The problem at this site on bacterial methylmalonyl-CoA mutase is to cover a mostly helical surface where aromatic and aliphatic side chains lie beside exposed carboxylates. A binder has to bury the greasy parts while offering partners to the polar groups it takes away from water. No binding measurements enter this account; every structure and outcome is a prediction.

The target sequence is: MEKTRVFIGLLGTDQHELGAVAVSRILRDAGFEVVYGGRFNIPEGIVKTAVEEDVDVIGLSCHSWEYLHYAPRLLELLKERNLKIPVMVGGSVITPGDTRDLRSMGVAAAFGPSATPEEIVGAIHRIAKKARSHKD

The starting nanobody, our first reference, is: QVQLQESGGGSVQAGGSLRLSCVASGSTSSILVTDWYRQAPGKQRELVAGITSLGTTYYGDFVKGRFTISRDNAKNTVYLQMDSLKPEDTAVYYCAARVPVDSRYPSRYWGHGTQVTVSS

A model of the two together, with the target as the first chain:
Amino acid sequence: MEKTRVFIGLLGTDQHELGAVAVSRILRDAGFEVVYGGRFNIPEGIVKTAVEEDVDVIGLSCHSWEYLHYAPRLLELLKERNLKIPVMVGGSVITPGDTRDLRSMGVAAAFGPSATPEEIVGAIHRIAKKARSHKD
Amino acid sequence: QVQLQESGGGSVQAGGSLRLSCVASGSTSSILVTDWYRQAPGKQRELVAGITSLGTTYYGDFVKGRFTISRDNAKNTVYLQMDSLKPEDTAVYYCAARVPVDSRYPSRYWGHGTQVTVSS
Repeated sequence: MEKTRVFIGLLGTDQHELGAVAVSRILRDAGFEVVYGGRFNIPEGIVKTAVEEDVDVIGLSCHSWEYLHYAPRLLELLKERNLKIPVMVGGSVITPGDTRDLRSMGVAAAFGPSATPEEIVGAIHRIAKKARSHKD
Repeated sequence: QVQLQESGGGSVQAGGSLRLSCVASGSTSSILVTDWYRQAPGKQRELVAGITSLGTTYYGDFVKGRFTISRDNAKNTVYLQMDSLKPEDTAVYYCAARVPVDSRYPSRYWGHGTQVTVSS
């Protein structure tokens, strides 16, 4: 049985890995295959990895203002390449207003600092299930 | 340290077009994102469009190709071209800019807004 593949990575110069590592572990325990990108991810590299690793869902861990550049750029690149890989954004800098804006611009789910690991995993399950059904 | 001034609002019949302008002054070289929001009476303010300092554009889901955001760096001006206007586009349109003040949170500056009224 092929496992759902989830990319998890921190954007740009963000070095706050603890949350991303914790989410990755929880996803693995839940039966996902995690492609952990670590730190220093930029949109072009994320897209390259997502294609090469056949990633089903892209998860971005955001703890600095850099997501304001990189999240829109990532969505733009995916659209340009006609790649229908859902993107999720989470992190300590994401306010409730930000979650509405991110979803409106095409992010599949967005989470601020109060989101529980269970909420994040549940959303990935739902999004990945929907994304896989469209592939067939 | 950034001031934003909107212009170009007005009244137009459904199917018509308007172009909004947002002129930035002050410390404009540090702007990371300029975006447009709108707010109709009794509704929440919602994202219309944005453009990053790197040139990437994005749109709210309701836009569906009807609006185009662009930038003229020489004039420090961001434009919102609004075509195929509908009565539900009636709102006050606000320009906003995001500027870094530390590594985590940018400051957000708002214009005063410009009224767009679309009659049927």

Residues are numbered sequentially along each chain, without an antibody numbering scheme. At the outset, the binder's CDR1 and CDR2 lie along the target helix running from W65 to E76, while CDR3 reaches target W65, L68, S92, V93 and D98. Framework residues Y37, L47 and D61 meet target D101, S104 and M105. All substitutions are in the binder.

## Mutant 1: V33I/S53P

With V33I/S53P, the binder is predicted to hold the target far less firmly. In the reference, V33 in CDR1 grazes target L68, and S53 in CDR2 hydrogen-bonds to target H69. The mutant cannot be placed reliably. Proline removes the hydroxyl and restricts the backbone, while isoleucine adds bulk, so either could be responsible.

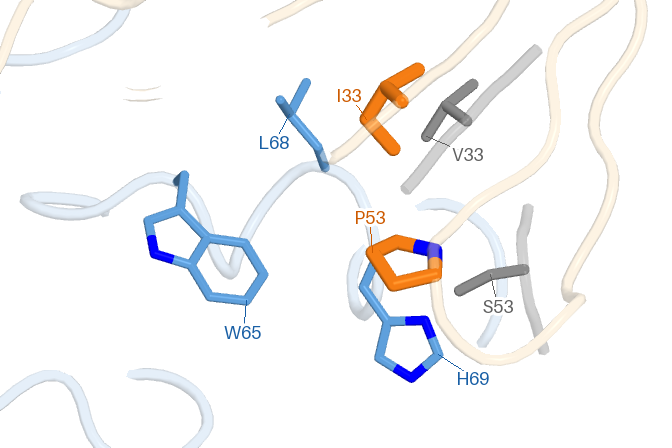
S53P and V33I near target W65, L68 and H69, with old side chains in gray, new ones in orange and target residues in blue. In every panel, a dashed line is a polar contact in that particular model; only those that persist from model to model count as bonds in the text.

## Mutant 2: T56H/S103N

From what the model says, T56H/S103N likely diminishes binding greatly. T56 in CDR2 rests against target P72 and E76 and hydrogen-bonds to the latter; S103 in CDR3 pairs backbone to backbone with target W65. No dependable complex emerges. Histidine may fit the threonine's niche poorly, but the two effects cannot be separated.

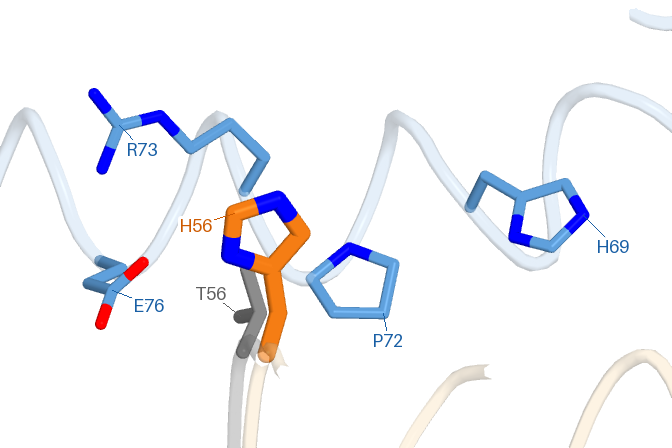
T56H beside target H69, P72, R73 and E76.

## Mutant 3: L32W/P100G

The L32W/P100G variant is expected to lose much of its affinity. W32 in CDR1 still lies against target W65 and H69, but lacks the leucine's backbone hydrogen bond to H69. In CDR3, G100 gives up the proline's light touch on W65, and Y105 loses its contacts with target S92 and V93. A bulky indole, a looser loop or both may shift CDR3.

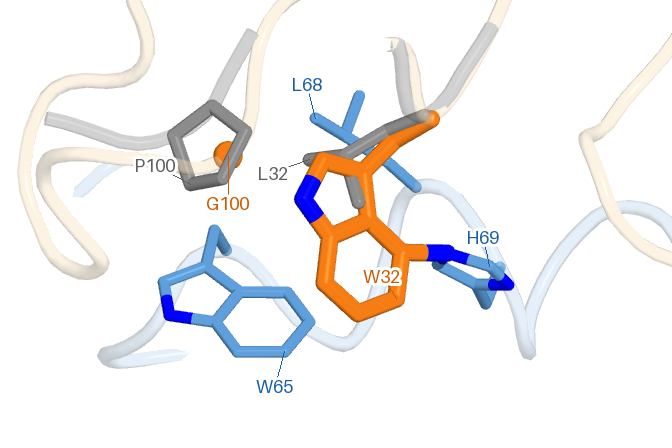
L32W and P100G with target W65, L68 and H69.

## Mutant 4: L32V/Y59T

Checked in silico, L32V/Y59T looks like an upgrade. V32 keeps the leucine's contacts with target W65 and H69, including the backbone hydrogen bond, and binder P100 now settles against W65. Position 59 in CDR2 only skims target S104 and M105 with either residue. The smaller valine may let CDR3 approach, though neither substitution is isolated. This mutant becomes the reference.

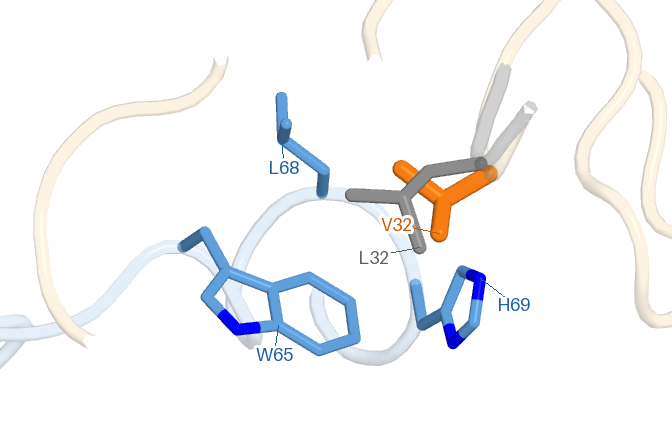
L32V next to target W65, L68 and H69.

## Mutant 5: T52V/S53K

Swapping in T52V/S53K should leave a far weaker binder. In CDR2, T52 contacts target H69 and P72, whereas valine retains only P72. K53 finds no lasting partner in place of the serine's hydrogen bond to H69. Both substitutions withdraw a hydroxyl near this histidine, which suggests that its imidazole suits small polar neighbors.

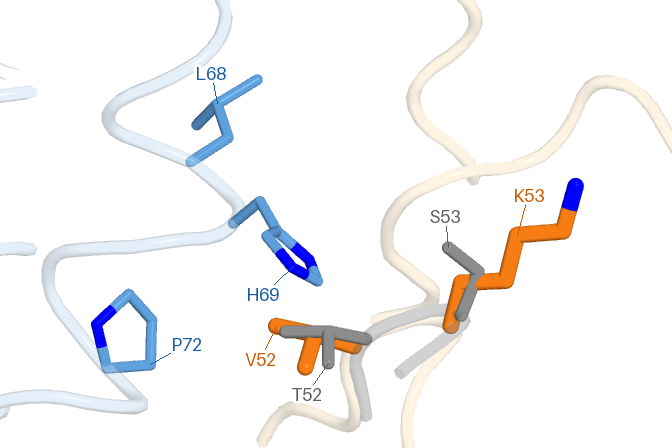
T52V and S53K with target L68, H69 and P72.

## Mutant 6: T56V/T59A

The T56V/T59A variant binds far worse in the prediction. V56 touches target P72, R73 and E76 but cannot hydrogen-bond to the glutamate. A59 stays peripheral, while binder D61 loses a backbone hydrogen bond to target S104. Valine has nearly threonine's shape, so a methyl replacing the hydroxyl beside a carboxylate is a plausible cost, although T59A may contribute.

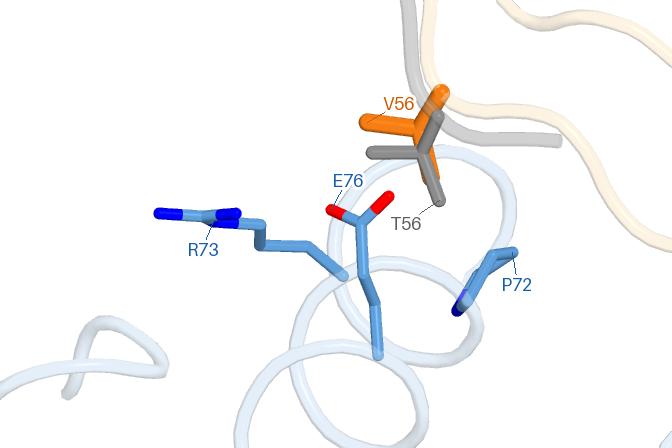
T56V against target P72, R73 and E76.

## Mutant 7: R98L

With R98L, the modelled hold on the target is far weaker. R98 in CDR3 lies against target L68 and forms a salt bridge with target D98. With leucine, the binder has no convincing placement. Leucine could supply nonpolar contact but cannot pair with the aspartate, so the arginine's charge and reach probably matter.

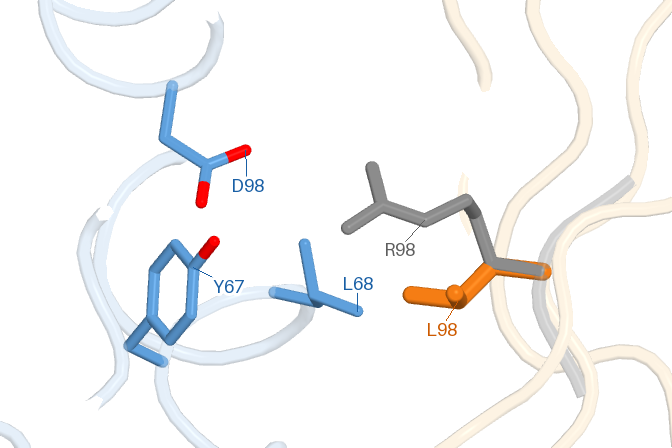
R98L laid onto the reference pose, with target Y67, L68 and D98.

## Mutant 8: V33F/S103D

According to the model, V33F/S103D likely weakens binding severely. V33 now sits against target L68, and binder S103 makes its backbone bond to target W65. The mutant's position on the target is uncertain. Phenylalanine may crowd L68, or aspartate may disturb the CDR3 loop; the pair cannot tell us which.

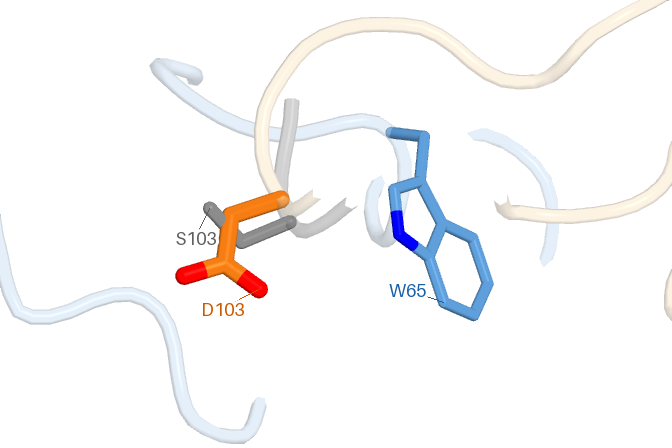
S103D beside target W65.

## Mutant 9: V33T/R104P

The V33T/R104P variant is predicted to suffer a large loss of affinity. V33 contacts target L68, while R104 in CDR3 hydrogen-bonds to target S92 and pairs with the backbone of target W65. No reliable complex is found. Threonine preserves valine's shape, whereas proline removes both the guanidinium and the backbone NH, making R104P the likelier cause.

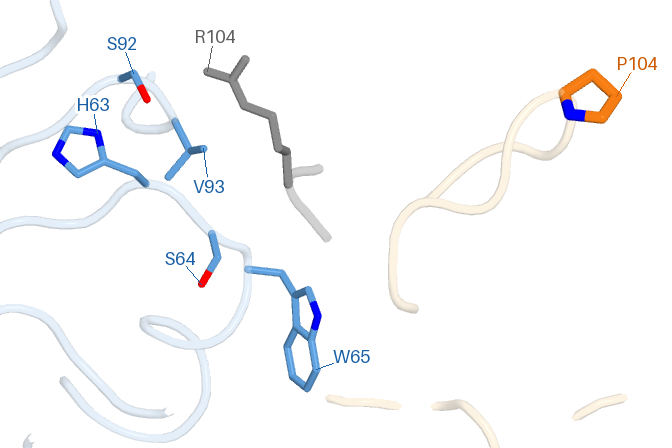
R104P laid onto the reference pose, with target H63, S64, W65, S92 and V93.

## Mutant 10: Y58G

In silico, Y58G looks like a major downgrade. The ring of Y58 in CDR2 spans target P72 and M105, bridging two helices. With glycine, the model cannot settle on a binding position. The substitution presumably uncovers this nonpolar patch and may also loosen the binder's backbone.

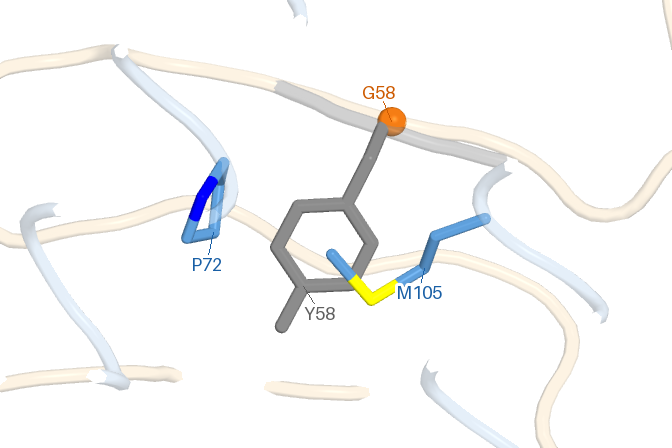
Y58G laid onto the reference pose, with target P72 and M105.

## Mutant 11: Y105G

Swapping in Y105G is expected to leave a weaker binder. The CDR3 tyrosine covers target V93, and glycine makes no persistent contact. Binder S103 and R104 also lose their backbone bonds to target W65, and T52 leaves target H69, although V32 gains target L68. The ring probably helps position the loop as well as covering the valine.

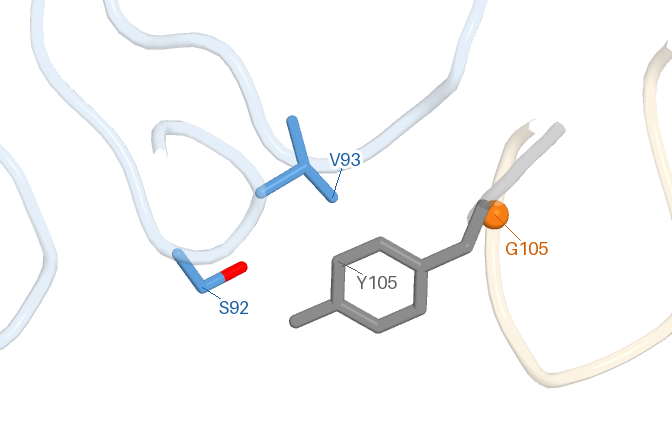
Y105G near target S92 and V93.

## Mutant 12: V33T

The V33T variant is predicted to bind better. Threonine keeps the valine's contact with target L68. Binder V32 now reaches L68 too, and R104 gains a hydrogen bond to the backbone of target H63, while the contact of T52 with target H69 and the bond from S103 to target W65 disappear.

The new hydroxyl has no evident target partner, so the gain may be indirect. The result also points more firmly to R104P as the trouble in mutant 9. This mutant becomes the reference.

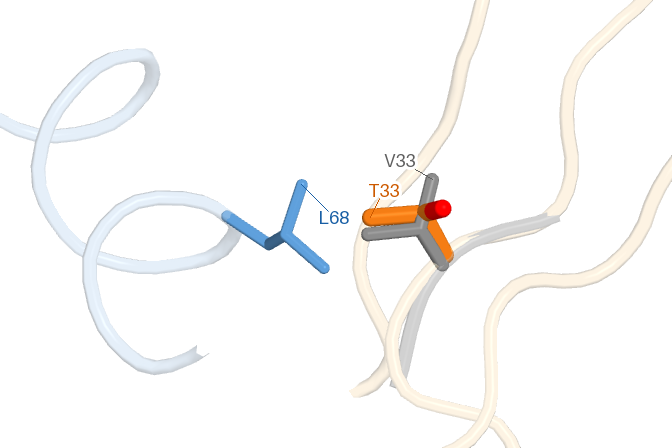
V33T against target L68.

## Mutant 13: Y58F/P100I

With Y58F/P100I, the binder is computed to grip the target far less firmly. Y58 covers target P72 and M105, and binder P100 rests on target W65; the mutant has no trustworthy placement. Phenylalanine keeps the ring, so losing proline's constraint on CDR3 is a reasonable suspect, but a role for the tyrosine hydroxyl remains possible.

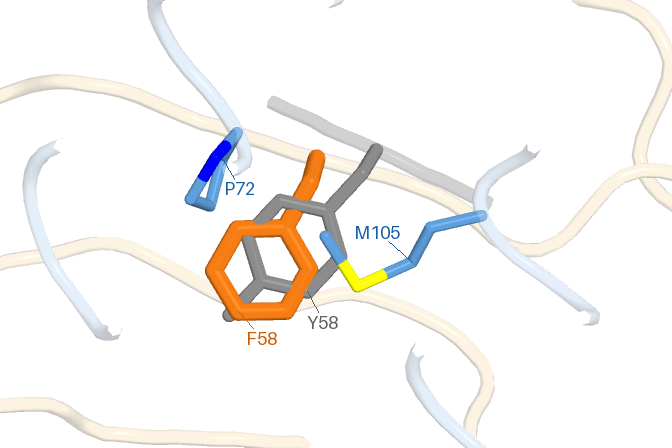
Y58F with target P72 and M105.

## Mutant 14: R98G/P100I

The model suggests that R98G/P100I sharply diminishes binding. It removes the arginine that engages target L68 and D98, together with the proline against target W65, and yields no credible complex. Given mutant 7, losing the arginine could suffice, so we learn little about isoleucine.

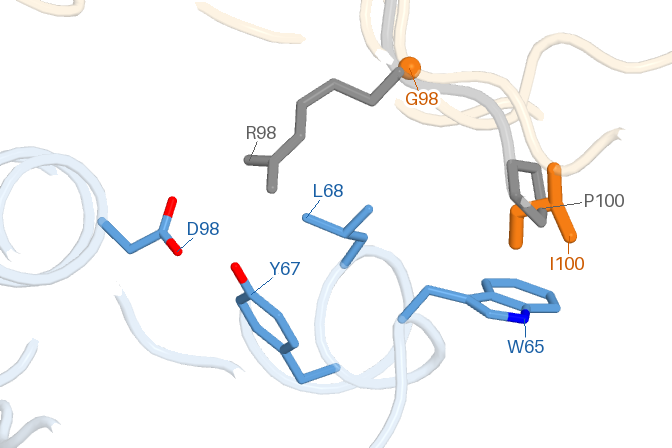
R98G and P100I laid onto the reference pose, with target W65, Y67, L68 and D98.

## Mutant 15: R98T

The R98T variant should lose a great deal of affinity, by prediction. Again the binder cannot be positioned with confidence. Threonine is polar, but short and neutral, and seems no better than leucine at replacing a side chain that both lies along target L68 and pairs with target D98.

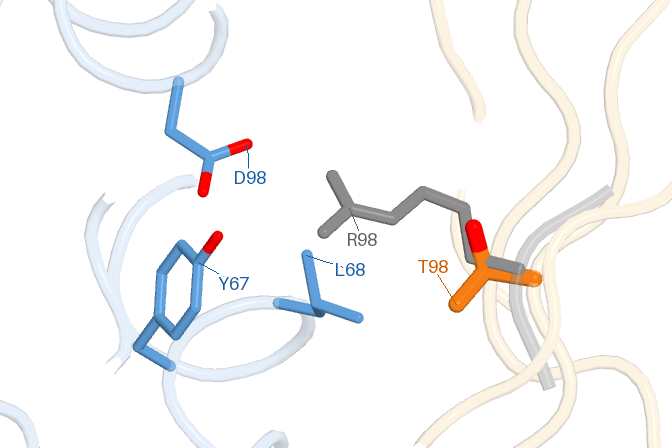
R98T laid onto the reference pose, with target Y67, L68 and D98.

## Mutant 16: R104E

Checked computationally, R104E looks like a downgrade. Binder R104 hydrogen-bonds to target S92 and to the backbones of target H63 and W65. Glutamate loses all of these and merely brushes target S64, W65 and V93. This loop region appears to favor a long hydrogen-bond donor, which neither glutamate nor proline supplies.

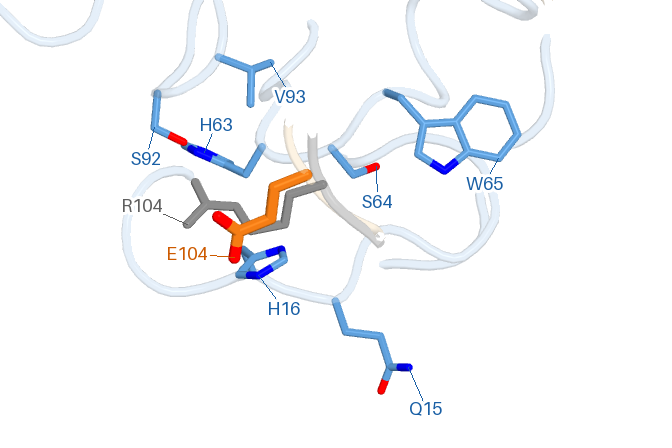
R104E among target Q15, H16, H63, S64, W65, S92 and V93.

## Mutant 17: T57K/P106S

Swapping in T57K/P106S is predicted to give a stronger binder. K57 in CDR2, like the threonine, makes only glancing contact with target E76. S106 in CDR3 touches target W65 and L68 more lightly than proline did, and binder T52 regains target H69. These contacts do not readily explain the gain. Long-range attraction to E76 or a relaxed CDR3 might help, but neither substitution is tested alone. This mutant becomes the reference.

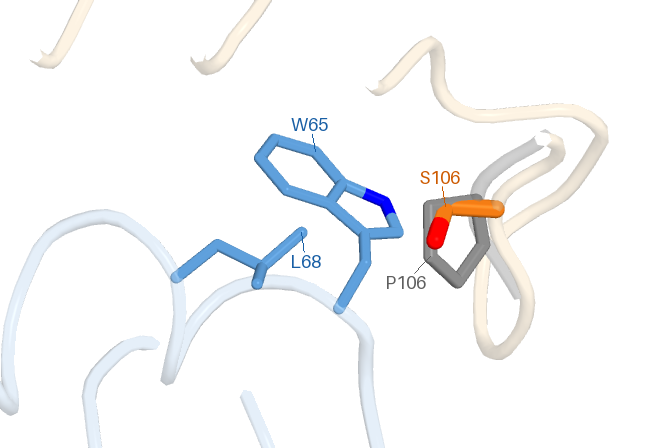
P106S beside target W65 and L68.

## Mutant 18: V32L

The V32L variant binds about as well in the model. Valine contacts target W65, L68 and H69; leucine lies against W65 and makes a backbone hydrogen bond to H69. Binder T33 loses target L68, and R104 loses its contact with target H16. Either aliphatic residue evidently serves here, which cautions against crediting valine alone for mutant 4. The reference is retained.

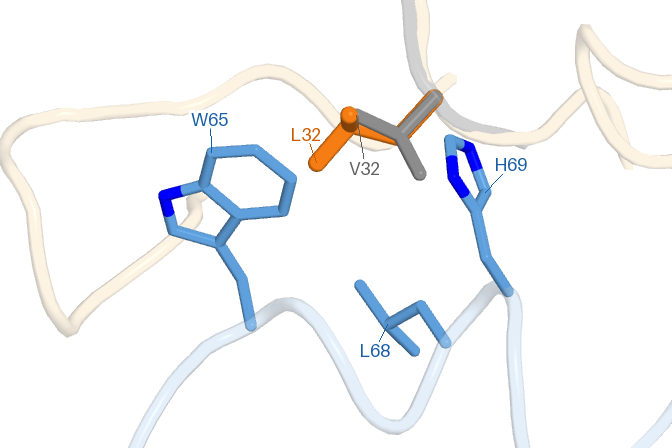
V32L with target W65, L68 and H69.

## What the target asks of a binder

The best design is mutant 17, which carries L32V/V33T/T57K/Y59T/P106S and is predicted to bind far better than the starting nanobody, in a confidently modelled complex.

Its sequence is: QVQLQESGGGSVQAGGSLRLSCVASGSTSSIVTTDWYRQAPGKQRELVAGITSLGTKYTGDFVKGRFTISRDNAKNTVYLQMDSLKPEDTAVYYCAARVPVDSRYSSRYWGHGTQVTVSS

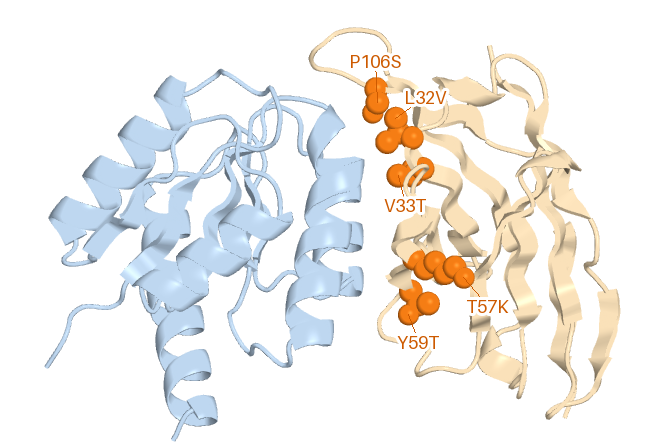
The final complex, with the target in pale blue, the binder in pale orange and side chains that differ from the start as orange spheres.

The predictions favor three CDR3 side chains, each supported by single substitutions: R98 against target L68 and D98, R104 donating hydrogen bonds to target H63 and S92, and Y105 over target V93. In CDR2, they favor the ring of Y58 across target P72 and M105. In CDR1, they favor valine or leucine at 32 against target W65, and threonine at 33 beside target L68.

Paired substitutions suggest, less securely, keeping the small hydroxyl-bearing T52 and S53 at target H69, T56 at target E76, and P100 against target W65. K57, T59 and S106 are accommodated, though their separate contributions are unknown. The final model also has binder Y37, L47, D61 and R108 engaging the target helix from D98 to M105, but these positions are untested.

The changes to avoid, on these predictions, are removing either tested arginine's positive charge, replacing the contacting tyrosines with glycine and, more tentatively, adding bulk at 32 or 33 or stripping hydroxyls from 52, 53 and 56.